Side-chain changes in a minibinder against NAD(P) transhydrogenase subunit beta

Target, NAD(P) transhydrogenase subunit beta: MLIKIDETLAKQVCDELHIDETDEELATVTALLNGSQAIIDDSIELAIYPDIVDNPLYTRAIITLCQSLYYDRNLATGQPKAVILMVDHLNSICLAKEADTDGSK

Starting binder: NRILQMLRRRAKGNPRHQALVDKLEAALEEPDDEKKIDKLEDLADEFQAAVDRDKSDRGQLFALKLRVASEELIRQIRKKKQ

Here is the predicted structure of the unmutated complex.
Amino acid sequence: MLIKIDETLAKQVCDELHIDETDEELATVTALLNGSQAIIDDSIELAIYPDIVDNPLYTRAIITLCQSLYYDRNLATGQPKAVILMVDHLNSICLAKEADTDGSK
Amino acid sequence: NRILQMLRRRAKGNPRHQALVDKLEAALEEPDDEKKIDKLEDLADEFQAAVDRDKSDRGQLFALKLRVASEELIRQIRKKKQ
């Protein structure tokens, strides 16, 4: 189940980046959050374990990627290391559930 | 194998990604579990090197997906033998 990017989350990102919550900045951050969510969702196996979205690292990965894109739209040095580590952990959990989902539900 | 089928679907349209999935498929065709684990461990190292080397946002994350899958497949083989 995909989380909905909302104004509360966009304001949190602005606060963490120490930028003003103008309409323009909130629109920019919202667009980046939506793009970041699409990237994270493609990187983990949500279909196997949809409840992974309740893991705090799921939202943190989206925020972290958004924050990197805010200052570096091209990710010229690749994905942030923190995002790689969080996706590694999140998808390991998802794939581990494959045996449980296959056998019990 | 469901993990392999999922990875093949996600590699569609990308010959570089398809080649990596082909390597994983070849390792899974090994009938001896200990040799299969050895092949998967070698592939996990290869995929991690690709994560470190590939600066495209999709290439890094796809290689990471393959490393995670390789490690899960190893874990499943070992759990089955215990």

The structures and outcomes described here all came from computed predictions rather than measurements.

1. R10V sharply lowered predicted affinity relative to the starting design, which served as the reference. R10, on the binder's first helix, had formed salt bridges with target D42 and E45. Valine has neither the charge nor the reach to serve that acidic patch, which probably explains why the variant could not be placed reliably on the target.

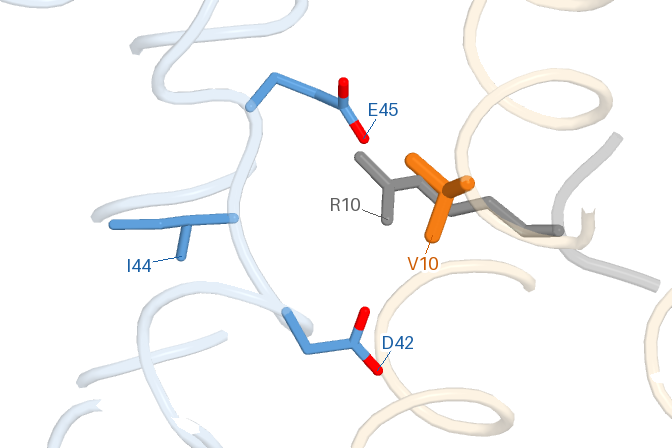
R10V beside target D42, I44 and E45, with the old side chain in gray, the new one in orange and target residues in blue. Here and below, any dashes link polar atoms that lie close in one sampled model; a bond that most other predictions lack is treated as absent in the text.

2. I3M, L64Y and E72D together left a much weaker predicted binder, with no dependable binding mode. In the reference, I3 on helix 1 only grazed target E98. On helix 4, L64 lay against target I84, V87 and D88, and E72 against target L95. Tyrosine may have been too bulky, or aspartate too short, but the effects could not be separated.

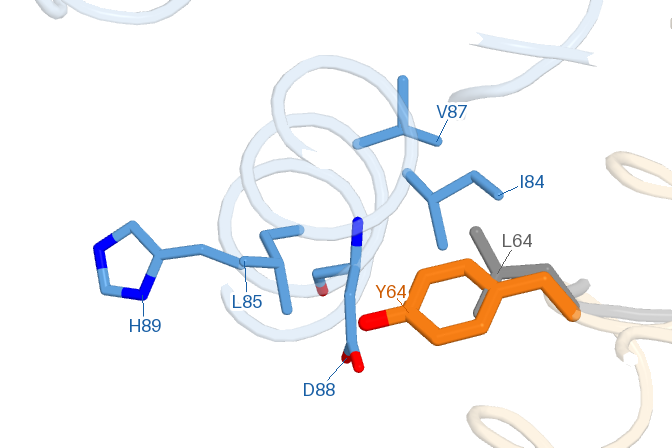
L64Y, with the variant laid onto the reference pose, near target I84, V87 and D88.

3. In the K65F variant, modelled recognition of the target was far poorer. K65, on helix 4, had hydrogen-bonded to the backbone of target D42 and S43, rested against S43 and paired with target E45. Phenylalanine offers neither a hydrogen-bond donor nor a charge, so it was presumably a poor match for this polar stretch. No convincing complex emerged.

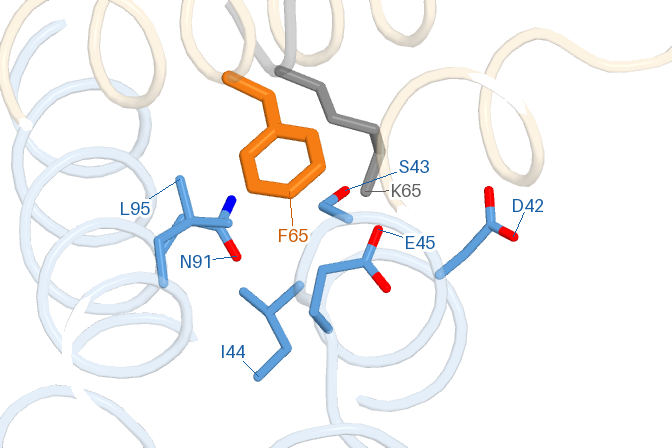
K65F with target D42, S43, E45 and N91.

4. The verdict on Q76N was much poorer predicted binding. Q76, late in helix 4, had made a hydrogen bond to target E98. Asparagine keeps the amide but is a methylene shorter, so it may have fallen out of reach. That so modest a change left the binder's placement uncertain suggests that the starting interface was marginal.

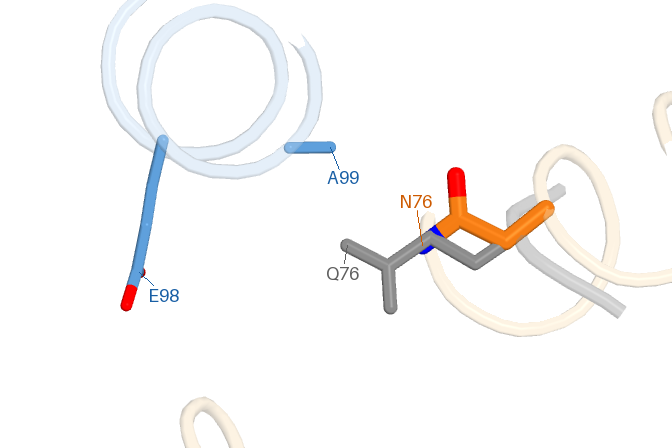
Q76N with target E98 and A99.

5. Binding after D57Q was predicted to be far weaker. D57, near the start of helix 4, had made only glancing contact with target I39, L75 and Q79. Glutamine removed the charge and added length while remaining polar. The variant had no reliable pose, and the sparse original contacts did not explain so large a drop.

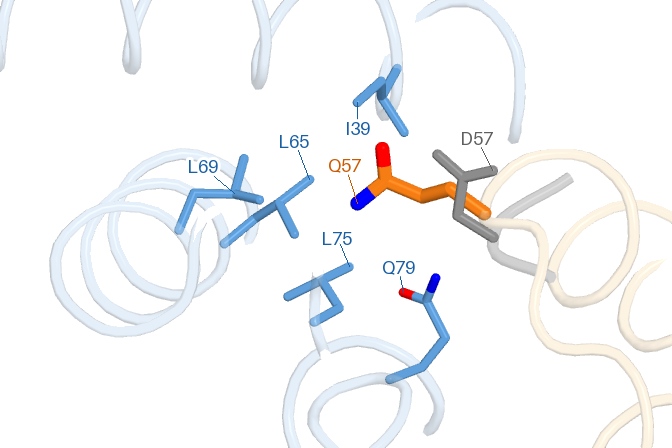
D57Q among target I39, L75 and Q79.

6. L64R cut computed affinity steeply. An arginine here might in principle pair with target D88, but the leucine it replaced also lay against target I84 and V87. A long, charged side chain was probably hard to fit against those hydrophobic groups, and the binder found no well-defined position.

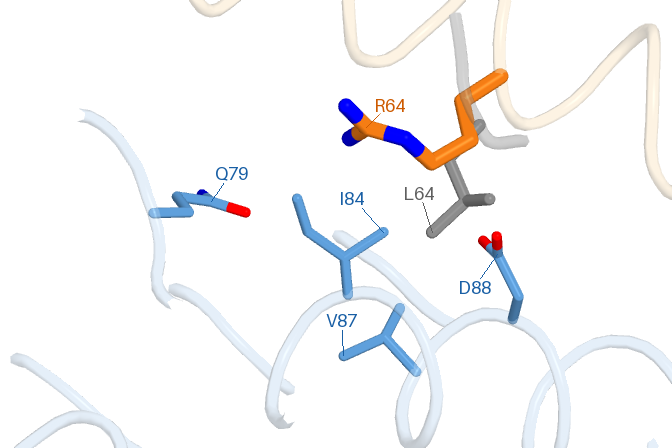
L64R with target Q79, I84, V87 and D88.

7. R10M made the design a much weaker binder in the prediction, again without a trustworthy pose. Methionine retains much of arginine's length and flexibility but cannot form salt bridges with target D42 and E45. Taken with R10V, this suggested that reach alone was insufficient and that the charged, hydrogen-bonding tip mattered.

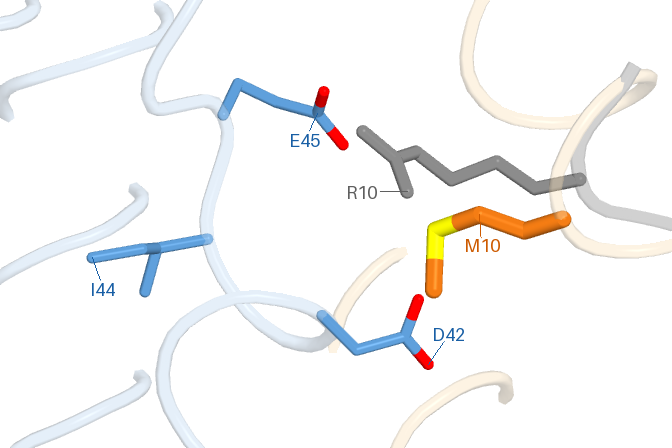
R10M, with the variant laid onto the reference pose, beside target D42, I44 and E45.

8. With V68Q, predicted recognition was much poorer. V68, in the middle of helix 4, had nestled against D88, N91, S92 and L95 on a target helix. Although most of those neighbours are polar, the site apparently suited a compact hydrophobic group better than a longer amide. The variant's placement was too uncertain to show what glutamine did instead.

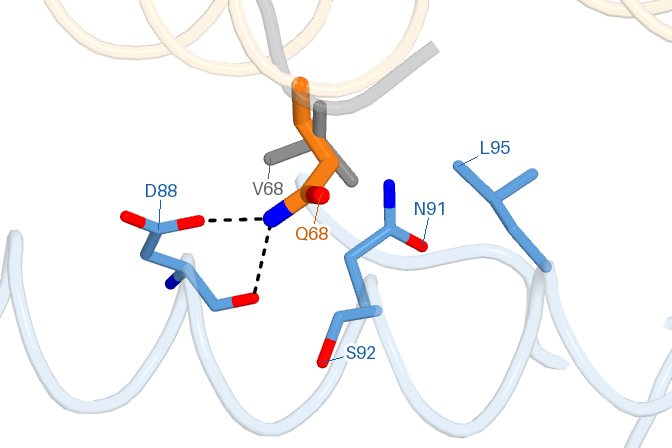
V68Q with target D88, N91, S92 and L95.

9. The net result of L64Y, E72R and Q76H was far poorer computed binding, with no settled pose. These helix 4 changes put a ring opposite target I84 and V87, reversed the charge beside target L95 and replaced the hydrogen-bond partner of target E98. Both variants carrying L64Y had fared badly, which cast suspicion on the tyrosine, although neither isolated it.

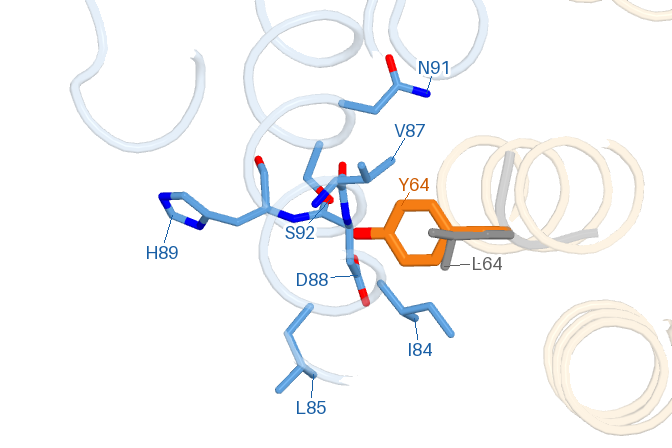
L64Y, with the variant laid onto the reference pose, near target I84, V87, D88 and N91.

10. Modelled binding after V51A was much weaker, and the starting design remained the reference. V51, on helix 3, had leaned against target I84. Trimming it to alanine probably removed useful hydrophobic contact, and the complex could no longer be predicted with confidence.

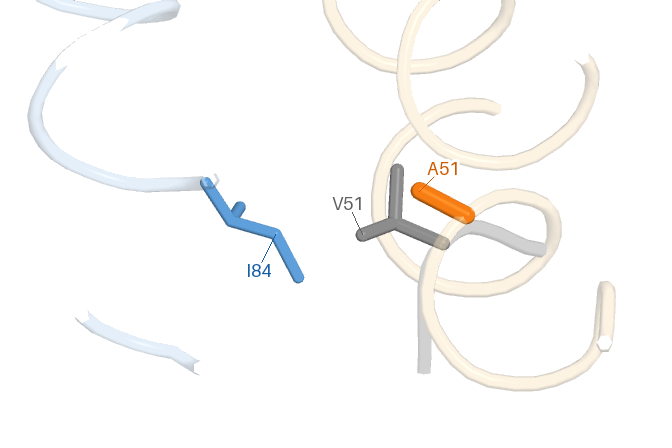
V51A beside target I84.

11. L64G raised predicted affinity greatly, and this variant became the reference. Where leucine had pressed against target I84, V87 and D88, glycine only brushed D88. Its neighbours gained contacts, however: binder Q60 with target I84, and binder L61 with target I84 and V87. Glycine usually costs a helix some stability, so the likely benefit was room for the surfaces to settle together. The gain came even though binder K65 lost its hydrogen bond to the target D42 backbone and its packing against S43, and binder Q76 lost its bond to target E98.

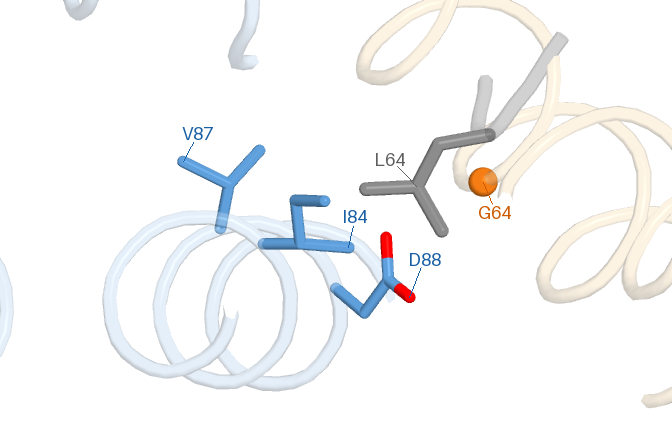
L64G with target I84, V87 and D88.

12. D57N, V68L and R75M, all on helix 4, left a far weaker predicted binder than the new reference. The backbone of D57 had hydrogen-bonded to target Q79, V68 had fitted against target D88, N91 and S92, and R75 had skimmed target A96 and A99. Crowding by leucine would agree with the V68Q result, but with simultaneous changes and no credible pose, that remained a guess.

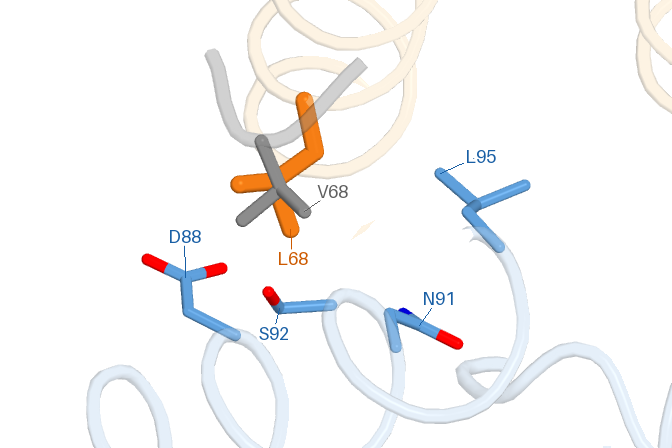
V68L with target D88, N91, S92 and L95.

13. In the variant combining E29N, D57I and K81L, computed recognition was better, and all three changes were carried forward. Positions 29, on helix 2, and 81, on helix 4, had no persistent target contact before or after. At 57, a backbone hydrogen bond to target Q79 gave way to packing against target L75 and P80, nonpolar partners well suited to isoleucine. Target Q79 gained a backbone hydrogen bond from binder K55, while losing its bond with binder Q60 and its contact with binder L61. D57I offered the most visible explanation, but it was not tested alone.

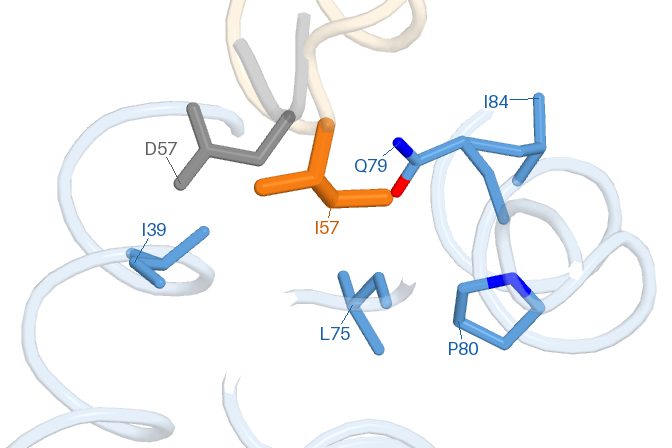
D57I among target I39, L75, Q79 and P80.

14. The outcome of L61V, E72M and Q76V was poorer predicted binding. On helix 4, V61 kept leucine's contacts with target S43 and V87 but no longer reached I84. M72 met target A96 instead of L95, and position 76 stayed peripheral. Binder I3 gained contact with target E98, target N91 exchanged binder V68 for K65, and binder R58 lost target I39. Reduced cover of target I84 was a plausible cost, though the other changes may have contributed.

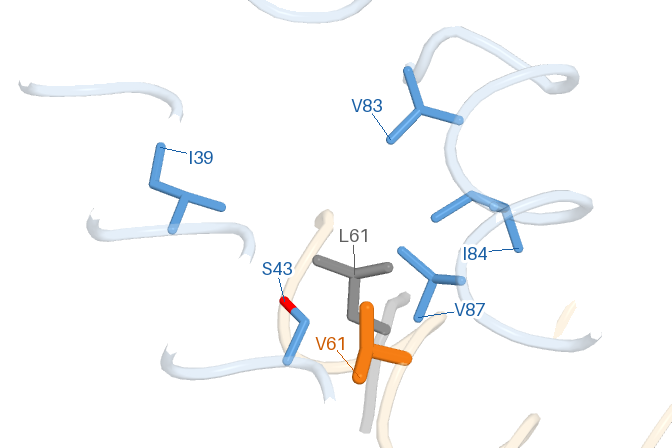
L61V with target S43, I84 and V87.

15. Binding after R10Y was computed to be far weaker. In the reference, R10 hydrogen-bonded to the backbone of target D42 and I44 and formed salt bridges with target D42 and E45. With tyrosine the pose shifted, leaving the new residue in faint contact with target D88 and N91. Binder I57 picked up target I84, but binder R58 and K65 lost their packing against target I39 and E45, respectively. As with valine and methionine, a neutral side chain seemed unable to anchor helix 1 at the acidic patch.

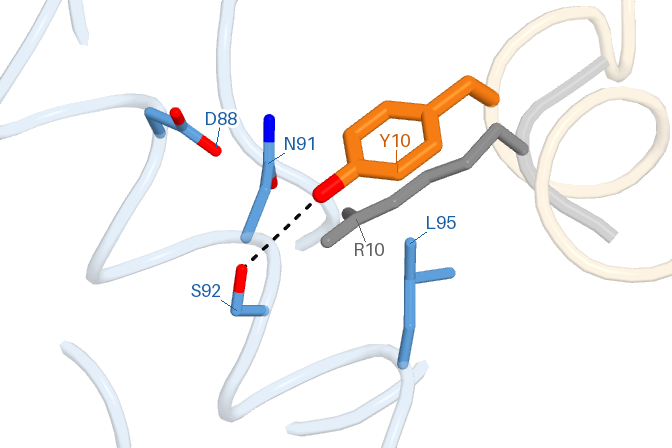
R10Y, with the old binder laid onto the new pose, near target D88, N91, S92 and L95.

16. L61A produced a much weaker binder in the model. Leucine had spanned target S43, I84 and V87, whereas alanine reached only S43. Binder I57 gained target L65, but binder R58, V68 and E72 lost their packing against target I39, N91 and L95, respectively. This single change supported the idea that position 61 needed enough hydrophobic bulk to seat helix 4 along its length.

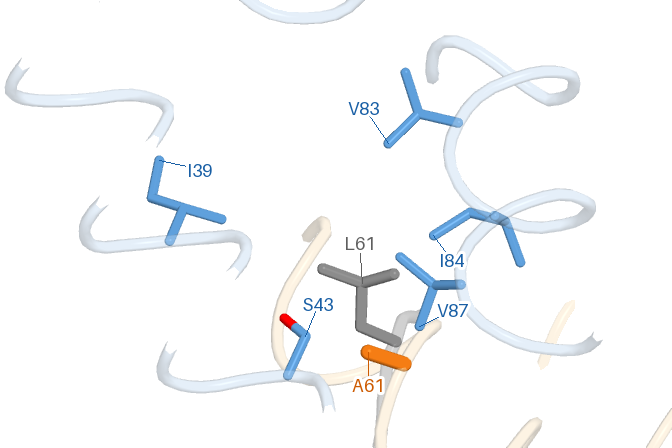
L61A with target S43, I84 and V87.

17. R2S, V68Y and E72L together lowered predicted affinity severely, leaving no reliable complex. R2, on helix 1, had lain against target E98 and D102 and formed salt bridges with them, which serine cannot do. Tyrosine was probably too large for the valine's place beside target D88, N91 and S92, while leucine replaced the glutamate next to target L95. The loss could not be assigned to any one change.

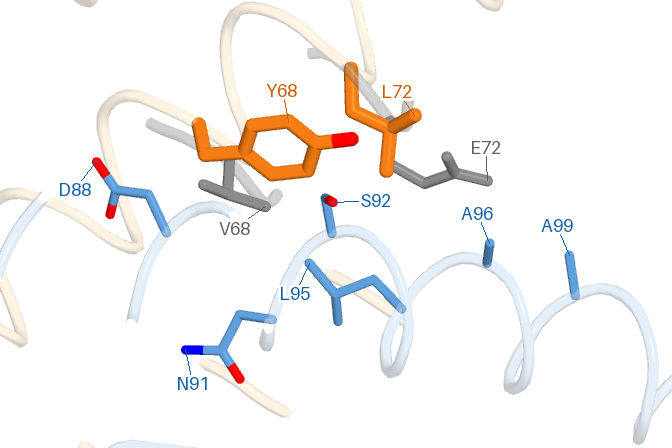
V68Y and E72L with target D88, N91, S92, L95 and A96.

18. In the G64R variant, modelled recognition was far poorer. Glycine had scarcely met target D88, and with arginine the binder could not be positioned with any certainty, despite the opportunity for a salt bridge. Arginine had now done badly in place of both leucine and glycine, consistent with a position where space mattered more than complementary charge.

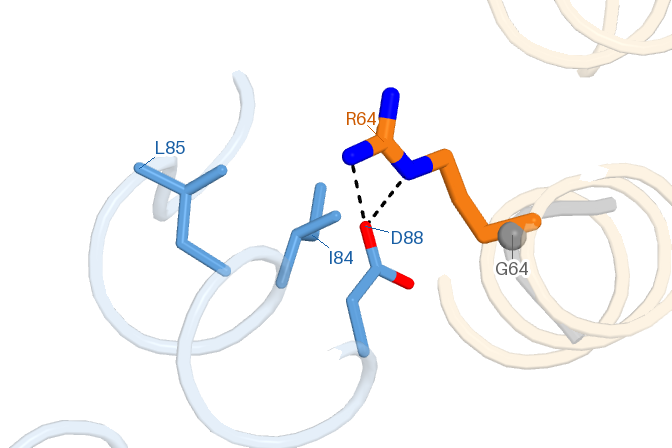
G64R with target I84, L85 and D88.

19. Predicted binding after D54E was stronger, and the change was kept. D54, in the loop before helix 4, had no lasting target contact, and the longer glutamate only just reached target Q79. The backbone hydrogen bond to Q79 passed from binder K55 to V51. Binder I57 and R58 gained packing against target I39 and D42, respectively, while binder R10 lost its salt bridge to D42. The glutamate's own contact hardly explained the gain, which may have come indirectly from an adjustment of the loop.

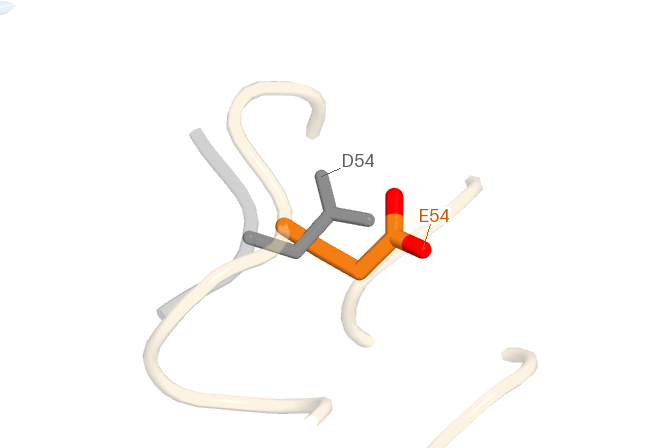
D54E, with no target residue close enough to be drawn.

The best design overall was variant 19, which carried E29N, D54E, D57I, L64G and K81L. It was predicted to bind far better than the start, with a confidently modelled interface.

Final binder: NRILQMLRRRAKGNPRHQALVDKLEAALNEPDDEKKIDKLEDLADEFQAAVDREKSIRGQLFAGKLRVASEELIRQIRKKLQ

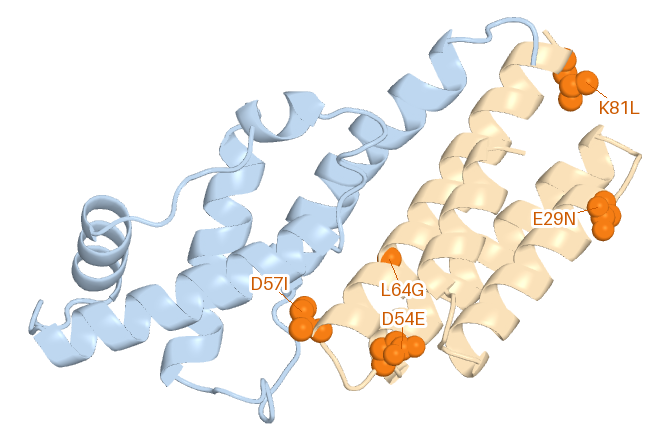
The whole final complex, with the target in pale blue, the binder in pale orange and side chains that differ from the start as orange spheres.

Against this target, the predictions favored a binder whose helix 4 could lie close to the surface around target I84, V87 and D88. That meant glycine at binder position 64, a full-sized leucine at 61 and a compact valine at 68, with binder V51 also covering target I84. Isoleucine at 57 appeared to suit target I39, L75 and P80, although its benefit was seen only alongside other changes. Glutamate was preferred to aspartate at binder position 54.

Around that core, the predictions favored positive side chains facing the target's acids, most clearly binder R10 and K65 at target E45 and the nearby backbone. Binder R2, R58 and R67 paired with target E98, D42 and D88, respectively, but were never changed on their own. The changes to avoid, on this computed evidence, were bulk at binder position 64, longer side chains at 68, trimming at 51 or 61, and loss of charge at 10 or 65. In the starting design at least, the same went for glutamine at 57 and asparagine at 76.